# Reshaping a nanobody surface against a bacterial cupin protein

The target was a WbuC-family cupin fold metalloprotein from Bacteroidales, possibly one domain of a longer chain. The binder was a nanobody, a single antibody domain that binds mainly through three loops, CDR1 to CDR3.

Target sequence: MKLDKQLFDLVAKLAAESPRLRMNYDLRDSEEEDGQRMLNVLLPGTKSAIHRHTDTSEVVVCIYGSAIERFYDDEGKETEMVVMTAGSKCPGVVVEQGRYHSLEATNETGVIFEAKAHKYHPIKTEDVLDK

Starting nanobody sequence: QVQLQESGGGLVQAGGSLRLSCAVSGSTVSKYNVGWYRQAPGKQREFVASIAYFGSTYYRDSVKGRFTISRDNAKNTVYLQMNSLKPEDTAVYYCNAHDPALDVPPGAGEYWGQGTQVTVSS

Predicted complex (target, then binder):
Amino acid sequence: MKLDKQLFDLVAKLAAESPRLRMNYDLRDSEEEDGQRMLNVLLPGTKSAIHRHTDTSEVVVCIYGSAIERFYDDEGKETEMVVMTAGSKCPGVVVEQGRYHSLEATNETGVIFEAKAHKYHPIKTEDVLDK
Amino acid sequence: QVQLQESGGGLVQAGGSLRLSCAVSGSTVSKYNVGWYRQAPGKQREFVASIAYFGSTYYRDSVKGRFTISRDNAKNTVYLQMNSLKPEDTAVYYCNAHDPALDVPPGAGEYWGQGTQVTVSS
């Protein structure tokens, strides 16, 4: 299966129909696979809550368009902002274990590849910063 | 608490127009991505149109050119102008507001109205 514009457009159509304006596409061989690997297609209007993953780090690479990762301290103050752009000098980031961050779209559709050593679990309330 | 109240539904002849309203209380409408979804009897709920918090709009292909979503921040309300209505547009129309800052886990920060009936007769 190719990770190409045809796939990105299919997933973007699903994203437009979601209140979240984004859509994951699972790249694992089964949901029983303990690692996480997926695409995340972000339409303009996408912004995540400020959250952390306490189990493992996460690799995030923009493969089409652009997206923004923001990082925060424990009080919710922004400490870093990275614009990840496909084909640029900075296409991605590593989100360190336990680091608060948020993901958001730019003014164009972005496609990111996400990988973690352990699969995604529902984020606990204690791991989301209340704004 | 955030509450959404839909209004503007009713019975209309094919080719007619209706304007749906989604009034937001308990918060500021511009904080949310706001969308319209519809459900006909015996069918799954389907997306109709949405407006992102910064103003980008998205439409289901079958309504493009006939429906227009808009937002009035002073009235704290989102509108769906529905023109050239067809019998297949008959459904209960639901307003959804999603706070993108609370988008973890899926479904967090999401609010639904109770719906308003739209019936398009031949």

Residues are numbered sequentially along each chain, not by an antibody scheme. Both the structures and the binding changes described here are a computational model's predictions; none of them was observed in an experiment.

The site on the target combined a helix edge (Lys13, Ala16, Glu17), a loop running through Pro19, Arg20 and Leu21 to Arg22 on a strand, a second loop from Leu43 to Ala49, and a stretch near the chain's end, including Pro122, Ile123 and Val128. It offered greasy patches, exposed backbone and positive charge.

In the starting model, the binder's Asn33 and Tyr58 covered the target's Leu21, while Tyr53 and Phe54 lay against Gly45. Binder His98 met Pro19 and Arg20, and binder Asp103 formed salt bridges with Arg20 and Arg22. Each step below changed one binder residue in the best design so far.

## 1. A52E

The substitution was A52E, in CDR2. Against the best design so far, the A52E variant was predicted to lose on affinity, by a large margin. Ala52 had only brushed the target's Leu21, Pro44 and Gly45. The model could not place Glu52 reliably, so its new contacts are unknown. A likely reason is that a larger, charged side chain suited this mostly nonpolar spot poorly. The starting design was kept.

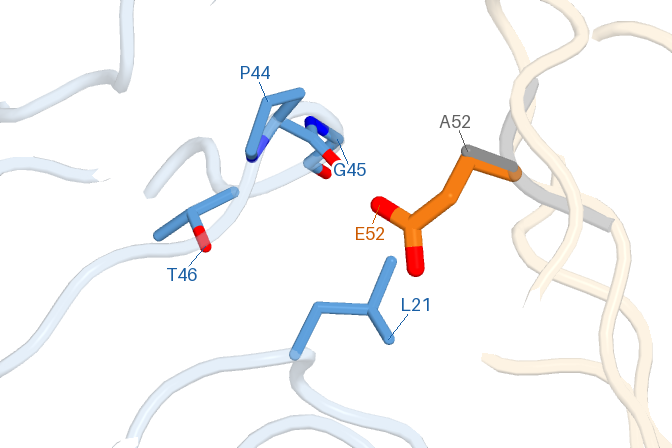
A52E, with the old side chain in gray, the new one in orange and the target's Leu21, Pro44, Gly45 and Thr46 in blue. In every panel, a dashed line is a polar contact in that particular model; only those that persist from model to model count as bonds in the text.

## 2. D103M

The substitution was D103M, in CDR3. In the presence of D103M, predicted binding to the target appeared plainly diminished. Asp103 had formed salt bridges with the target's Arg20 and Arg22. The variant's pose was too uncertain to read contacts from, but methionine carries no charge and cannot form those bridges, which probably accounts for the loss. The starting design was kept.

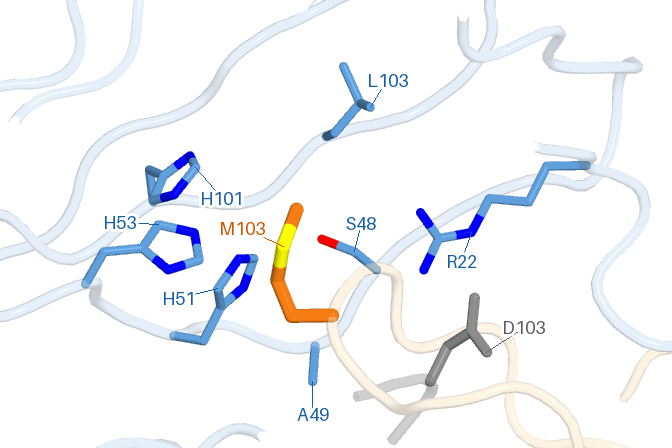
D103M, laid onto the earlier pose, with the target's Arg22, Ser48, Ala49, His51, His53, His101 and Leu103.

## 3. P100I

The substitution was P100I, in CDR3. With P100I in place, predicted binding fell plainly. Pro100 had rested against the target's Lys47. Isoleucine is also nonpolar, so lost greasiness is not an obvious explanation, and without a dependable pose for Ile100 the contacts left the result unexplained. The starting design was kept.

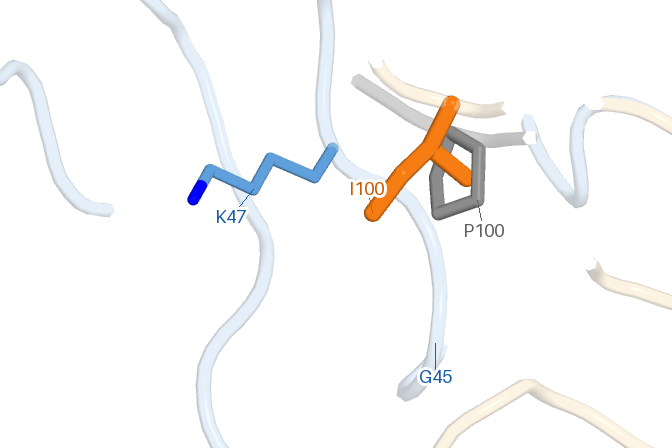
P100I, beside the target's Gly45 and Lys47.

## 4. P106Y

The substitution was P106Y, in CDR3. Predicted outcome for P106Y: no real change in affinity. Pro106 had made only slight contact with the target's Arg20, whereas Tyr106 lay against Tyr120, His121 and Pro122. Elsewhere, binder Asp61 gained a salt bridge with target Lys13, Asp103 paired backbone to backbone with Ala49, and Val104 reached Val128. More contacts did not mean a better prediction, and the contacts do not show what offset them. The starting design was kept.

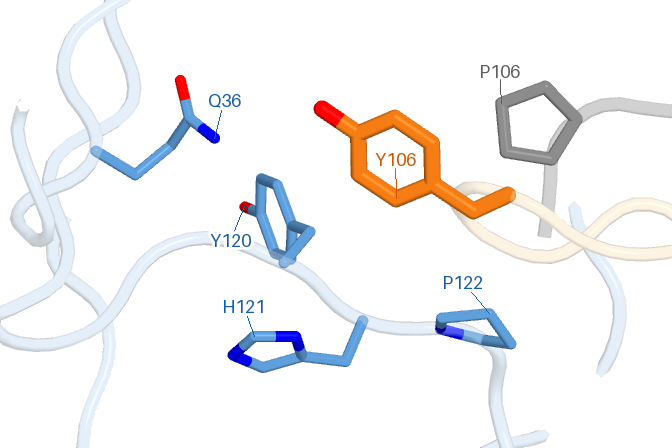
P106Y, with the old binder laid onto the new pose and the target's Gln36, Tyr120, His121 and Pro122.

## 5. N33Y

The substitution was N33Y, in CDR1. After N33Y, the predicted affinity for the target was plainly lower. The side chain of Asn33 had hydrogen-bonded to the backbone of the target's Gly45 while also touching Leu21. The model gave no trustworthy position for Tyr33. Tyrosine is much bulkier, so it may not have fitted where asparagine did. The starting design was kept.

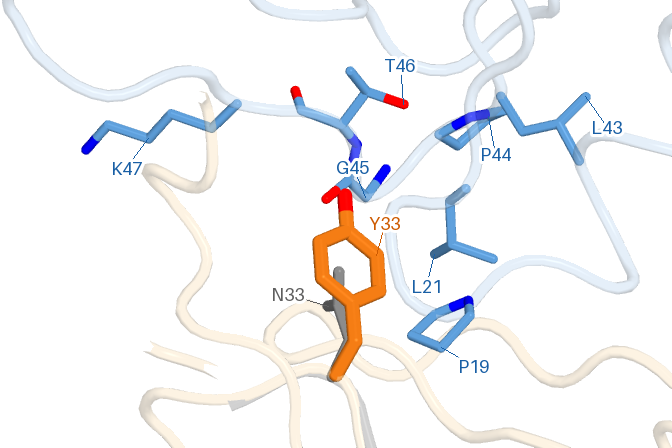
N33Y, laid onto the earlier pose, with the target's Pro19, Leu21, Leu43, Pro44, Gly45, Thr46 and Lys47.

## 6. A101I

The substitution was A101I, in CDR3. Against the best design so far, the A101I variant was predicted to lose on affinity, by a plain margin. Ala101 had sat lightly beside the target's Lys47, Ser48 and Ala49. Where Ile101 would settle was unclear in the model. The added bulk may have been hard to accommodate so close to the target's loop. The starting design was kept.

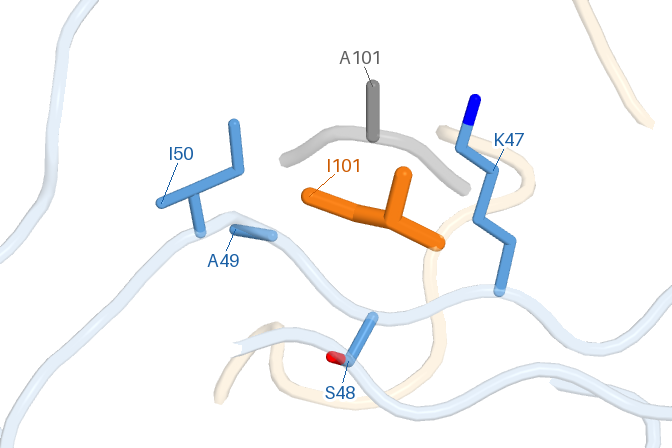
A101I, laid onto the earlier pose, with the target's Lys47, Ser48, Ala49 and Ile50.

## 7. S56K

The substitution was S56K, in CDR2. In the presence of S56K, predicted binding to the target appeared greatly enhanced. Ser56 had just grazed the target's Pro44; Lys56 lay firmly against it, as its longer side chain would allow. Binder Asp61 also gained a salt bridge with target Lys13, but that bridge had appeared with P106Y without a predicted gain. These modest changes only partly explain so large an effect. S56K was carried forward.

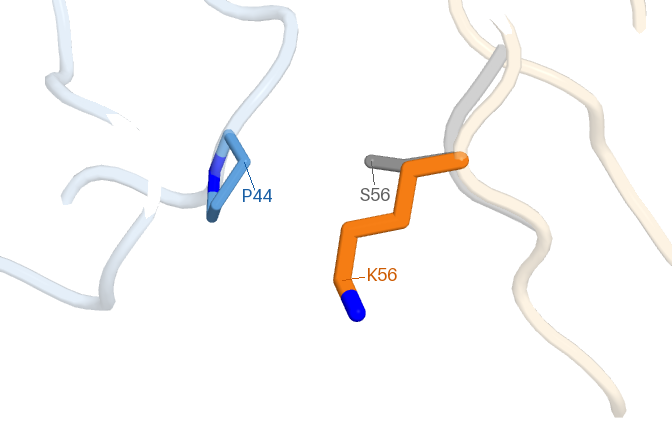
S56K, beside the target's Pro44.

## 8. K56V

The substitution was K56V, at the position just changed. With K56V in place, predicted binding fell plainly. Lys56 had lain against the target's Pro44, and Val56 held no lasting contact with the target. Valine is nonpolar, like Pro44, but short, so reach probably mattered here more than greasiness. The design with Lys56 was kept.

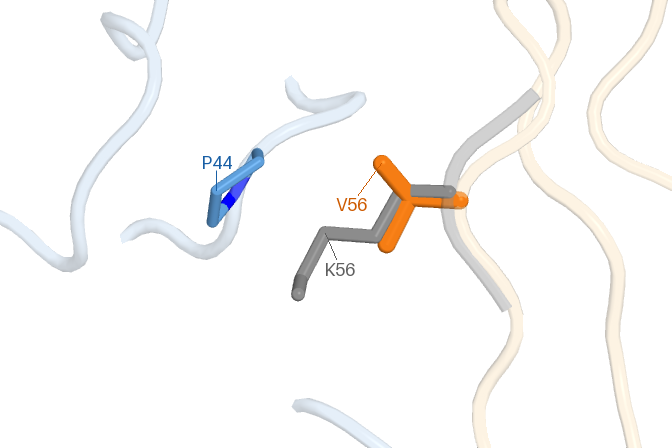
K56V, beside the target's Pro44.

## 9. P105E

The substitution was P105E, in CDR3. Predicted outcome for P105E: a plain gain of affinity. Pro105 had slightly touched the target's Ile123; Glu105 made similarly light contact with Arg20, Pro122 and Ile123. Its neighbor Asp103 changed more, packing on Arg20, making a backbone hydrogen bond to Arg22 and pairing backbone to backbone with Ala49, in place of a side-chain bond to Ala49's backbone. Negative charge near Arg20 may have helped, although no salt bridge from Glu105 was modelled. P105E was carried forward, alongside Lys56.

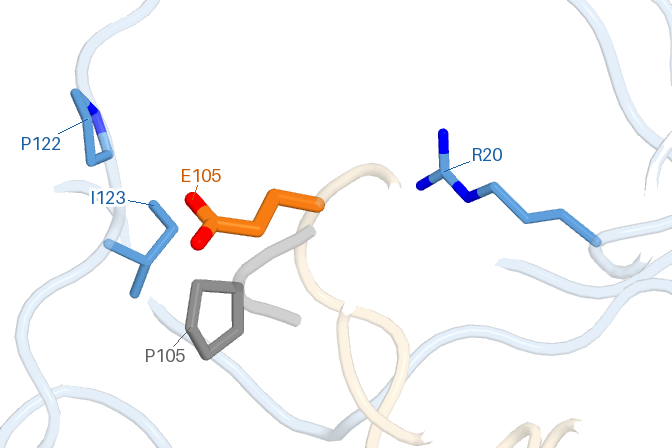
P105E, with the target's Arg20, Pro122 and Ile123.

## 10. N96T

The substitution was N96T, in CDR3. After N96T, the predicted affinity for the target was about the same. Asn96 had packed against the target's Pro19, and Thr96 kept no steady contact. That contact may have been expendable, since binder Tyr37 and His98 also covered Pro19. The design with Lys56 and Glu105 was kept.

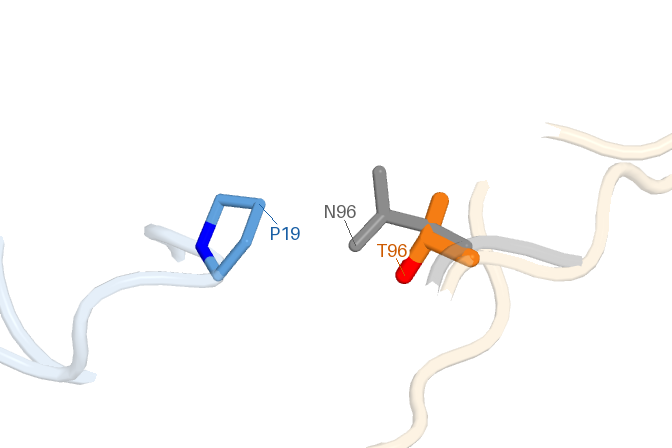
N96T, beside the target's Pro19.

## 11. D103G

The substitution was D103G, in CDR3. Against the best design so far, the D103G variant was predicted to lose on affinity, by a plain margin. Asp103 had bridged the target's Arg20 and Arg22 and bonded through its backbone to Arg22 and Ala49. Gly103 only skimmed Arg22 and Ala49. Val104 gained a backbone hydrogen bond to Arg20, and Glu105 one from its side chain to the backbone of Ile123, but Val104 left Val128. As with methionine, the missing negative charge is the likely reason. The design with Lys56 and Glu105 was kept.

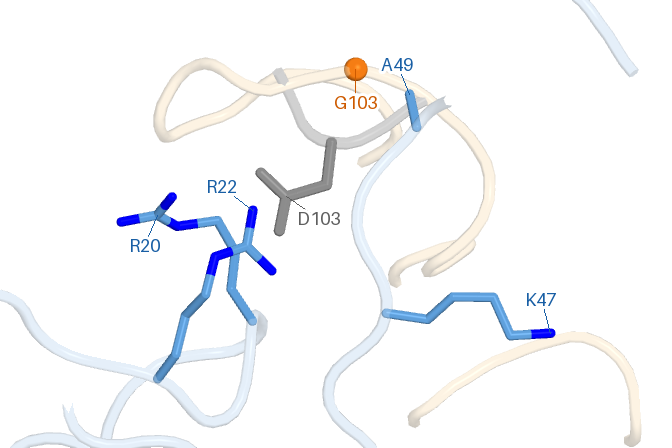
D103G, with the target's Arg20, Arg22, Lys47 and Ala49.

## 12. P100L

The substitution was P100L, in CDR3. In the presence of P100L, predicted binding to the target appeared greatly diminished. Leu100 still packed on the target's Lys47, but the backbone pairing that Pro100 had made with Ala49 was gone. Asn33 now touched Leu21, and Glu105 made a backbone hydrogen bond to Arg20. Losing the pairing may have contributed, since the Lys47 contact survived. The design with Lys56 and Glu105 was kept.

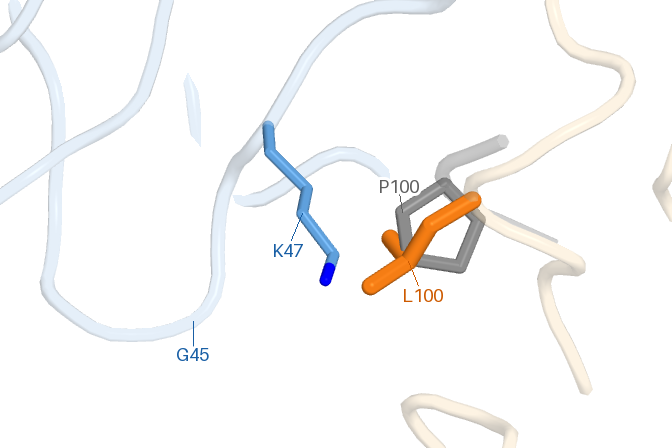
P100L, with the target's Gly45 and Lys47.

## 13. F54L

The substitution was F54L, in CDR2. With F54L in place, predicted binding rose plainly. Phe54 had packed on the target's Pro44 and Gly45, yet Leu54 kept no steady contact with either. The contacts therefore do not explain the gain; they would have suggested the opposite. F54L was carried forward, joining Lys56 and Glu105.

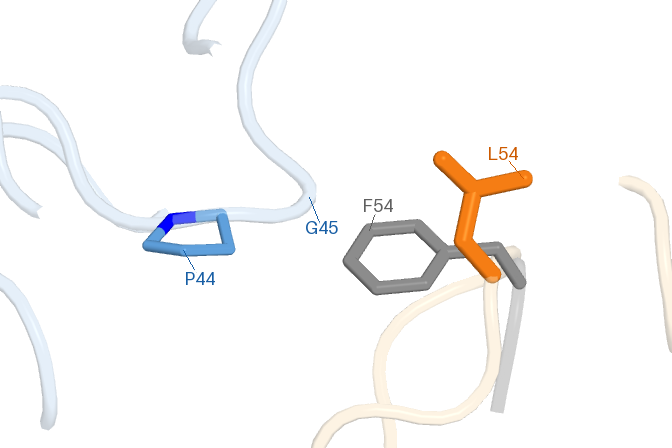
F54L, beside the target's Pro44 and Gly45.

## 14. S50T

The substitution was S50T, in CDR2. Predicted outcome for S50T: no real change in affinity. Ser50 had lightly touched the target's Ala16 and Leu21, and Thr50 packed more closely on Leu21. The extra contact was small, and Leu21 was already covered by Asn33 and Tyr58, so it may have added little. The design with Lys56, Glu105 and Leu54 was kept.

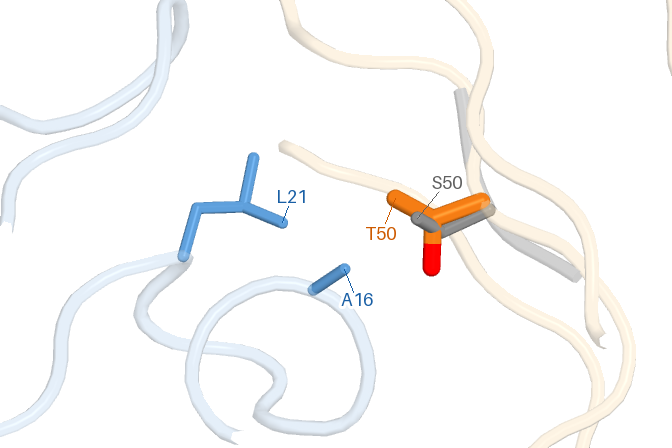
S50T, with the target's Ala16 and Leu21.

## 15. H98I

The substitution was H98I, in CDR3. After H98I, the predicted affinity for the target was much lower. The side chain of His98 had hydrogen-bonded to the backbone of the target's Pro19 and packed on Pro19 and Arg20. Ile98 kept only the packing on Pro19, since its side chain cannot hydrogen-bond. The binder also shifted: Pro100 and Asp103 lost their backbone pairings with Ala49, and Glu110 left Pro19. The design with Lys56, Glu105 and Leu54 was kept.

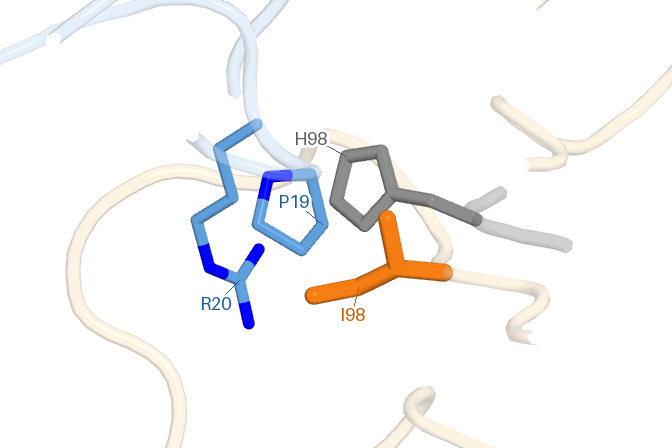
H98I, with the target's Pro19 and Arg20.

## The design that resulted

The overall best was the F54L design from step 13, which carries S56K, P105E and F54L. It was predicted to bind far better than the starting nanobody.

Final nanobody sequence: QVQLQESGGGLVQAGGSLRLSCAVSGSTVSKYNVGWYRQAPGKQREFVASIAYLGKTYYRDSVKGRFTISRDNAKNTVYLQMNSLKPEDTAVYYCNAHDPALDVEPGAGEYWGQGTQVTVSS

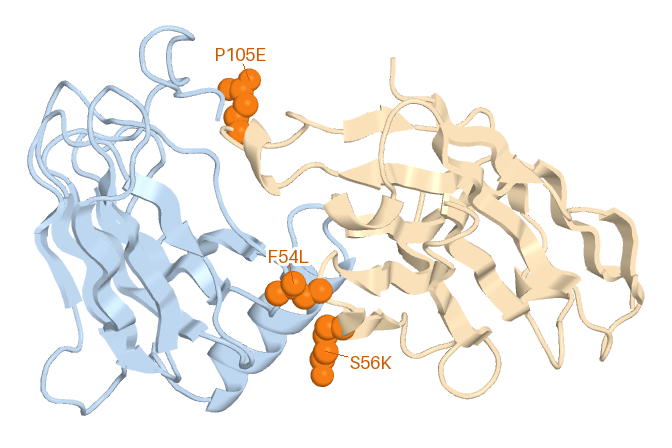
The whole final complex, with the target in pale blue, the binder in pale orange and the side chains that differ from the start as orange spheres.

## What this target wants from a binder

The predictions favor an acidic side chain at binder position 103, facing the target's Arg20 and Arg22: both uncharged replacements scored worse. They favor histidine at 98, which can hydrogen-bond to Pro19's backbone and cover Arg20, and asparagine at 33, which does the same for Gly45's backbone while touching Leu21. Proline suits 100, beside Lys47 and Ala49; isoleucine and leucine both did worse there.

At position 56, long lysine was favored over short serine and valine, though its contact with Pro44 was not among the main ones in the final model. Glutamate at 105 and leucine at 54 were also favored, the latter for reasons the contacts do not reveal.

What to avoid, on these predictions, is glutamate at 52 or isoleucine at 101, where small alanines sit close to the target. Positions 50, 96 and 106 tolerated the one change tried at each. Tyr37, Phe47, Tyr53 and Tyr58 also line the modelled interface, but were never varied, so their importance remains untested. Above all, a contact count alone is a poor guide: added contacts sometimes brought no predicted gain, and one gain came with contacts lost.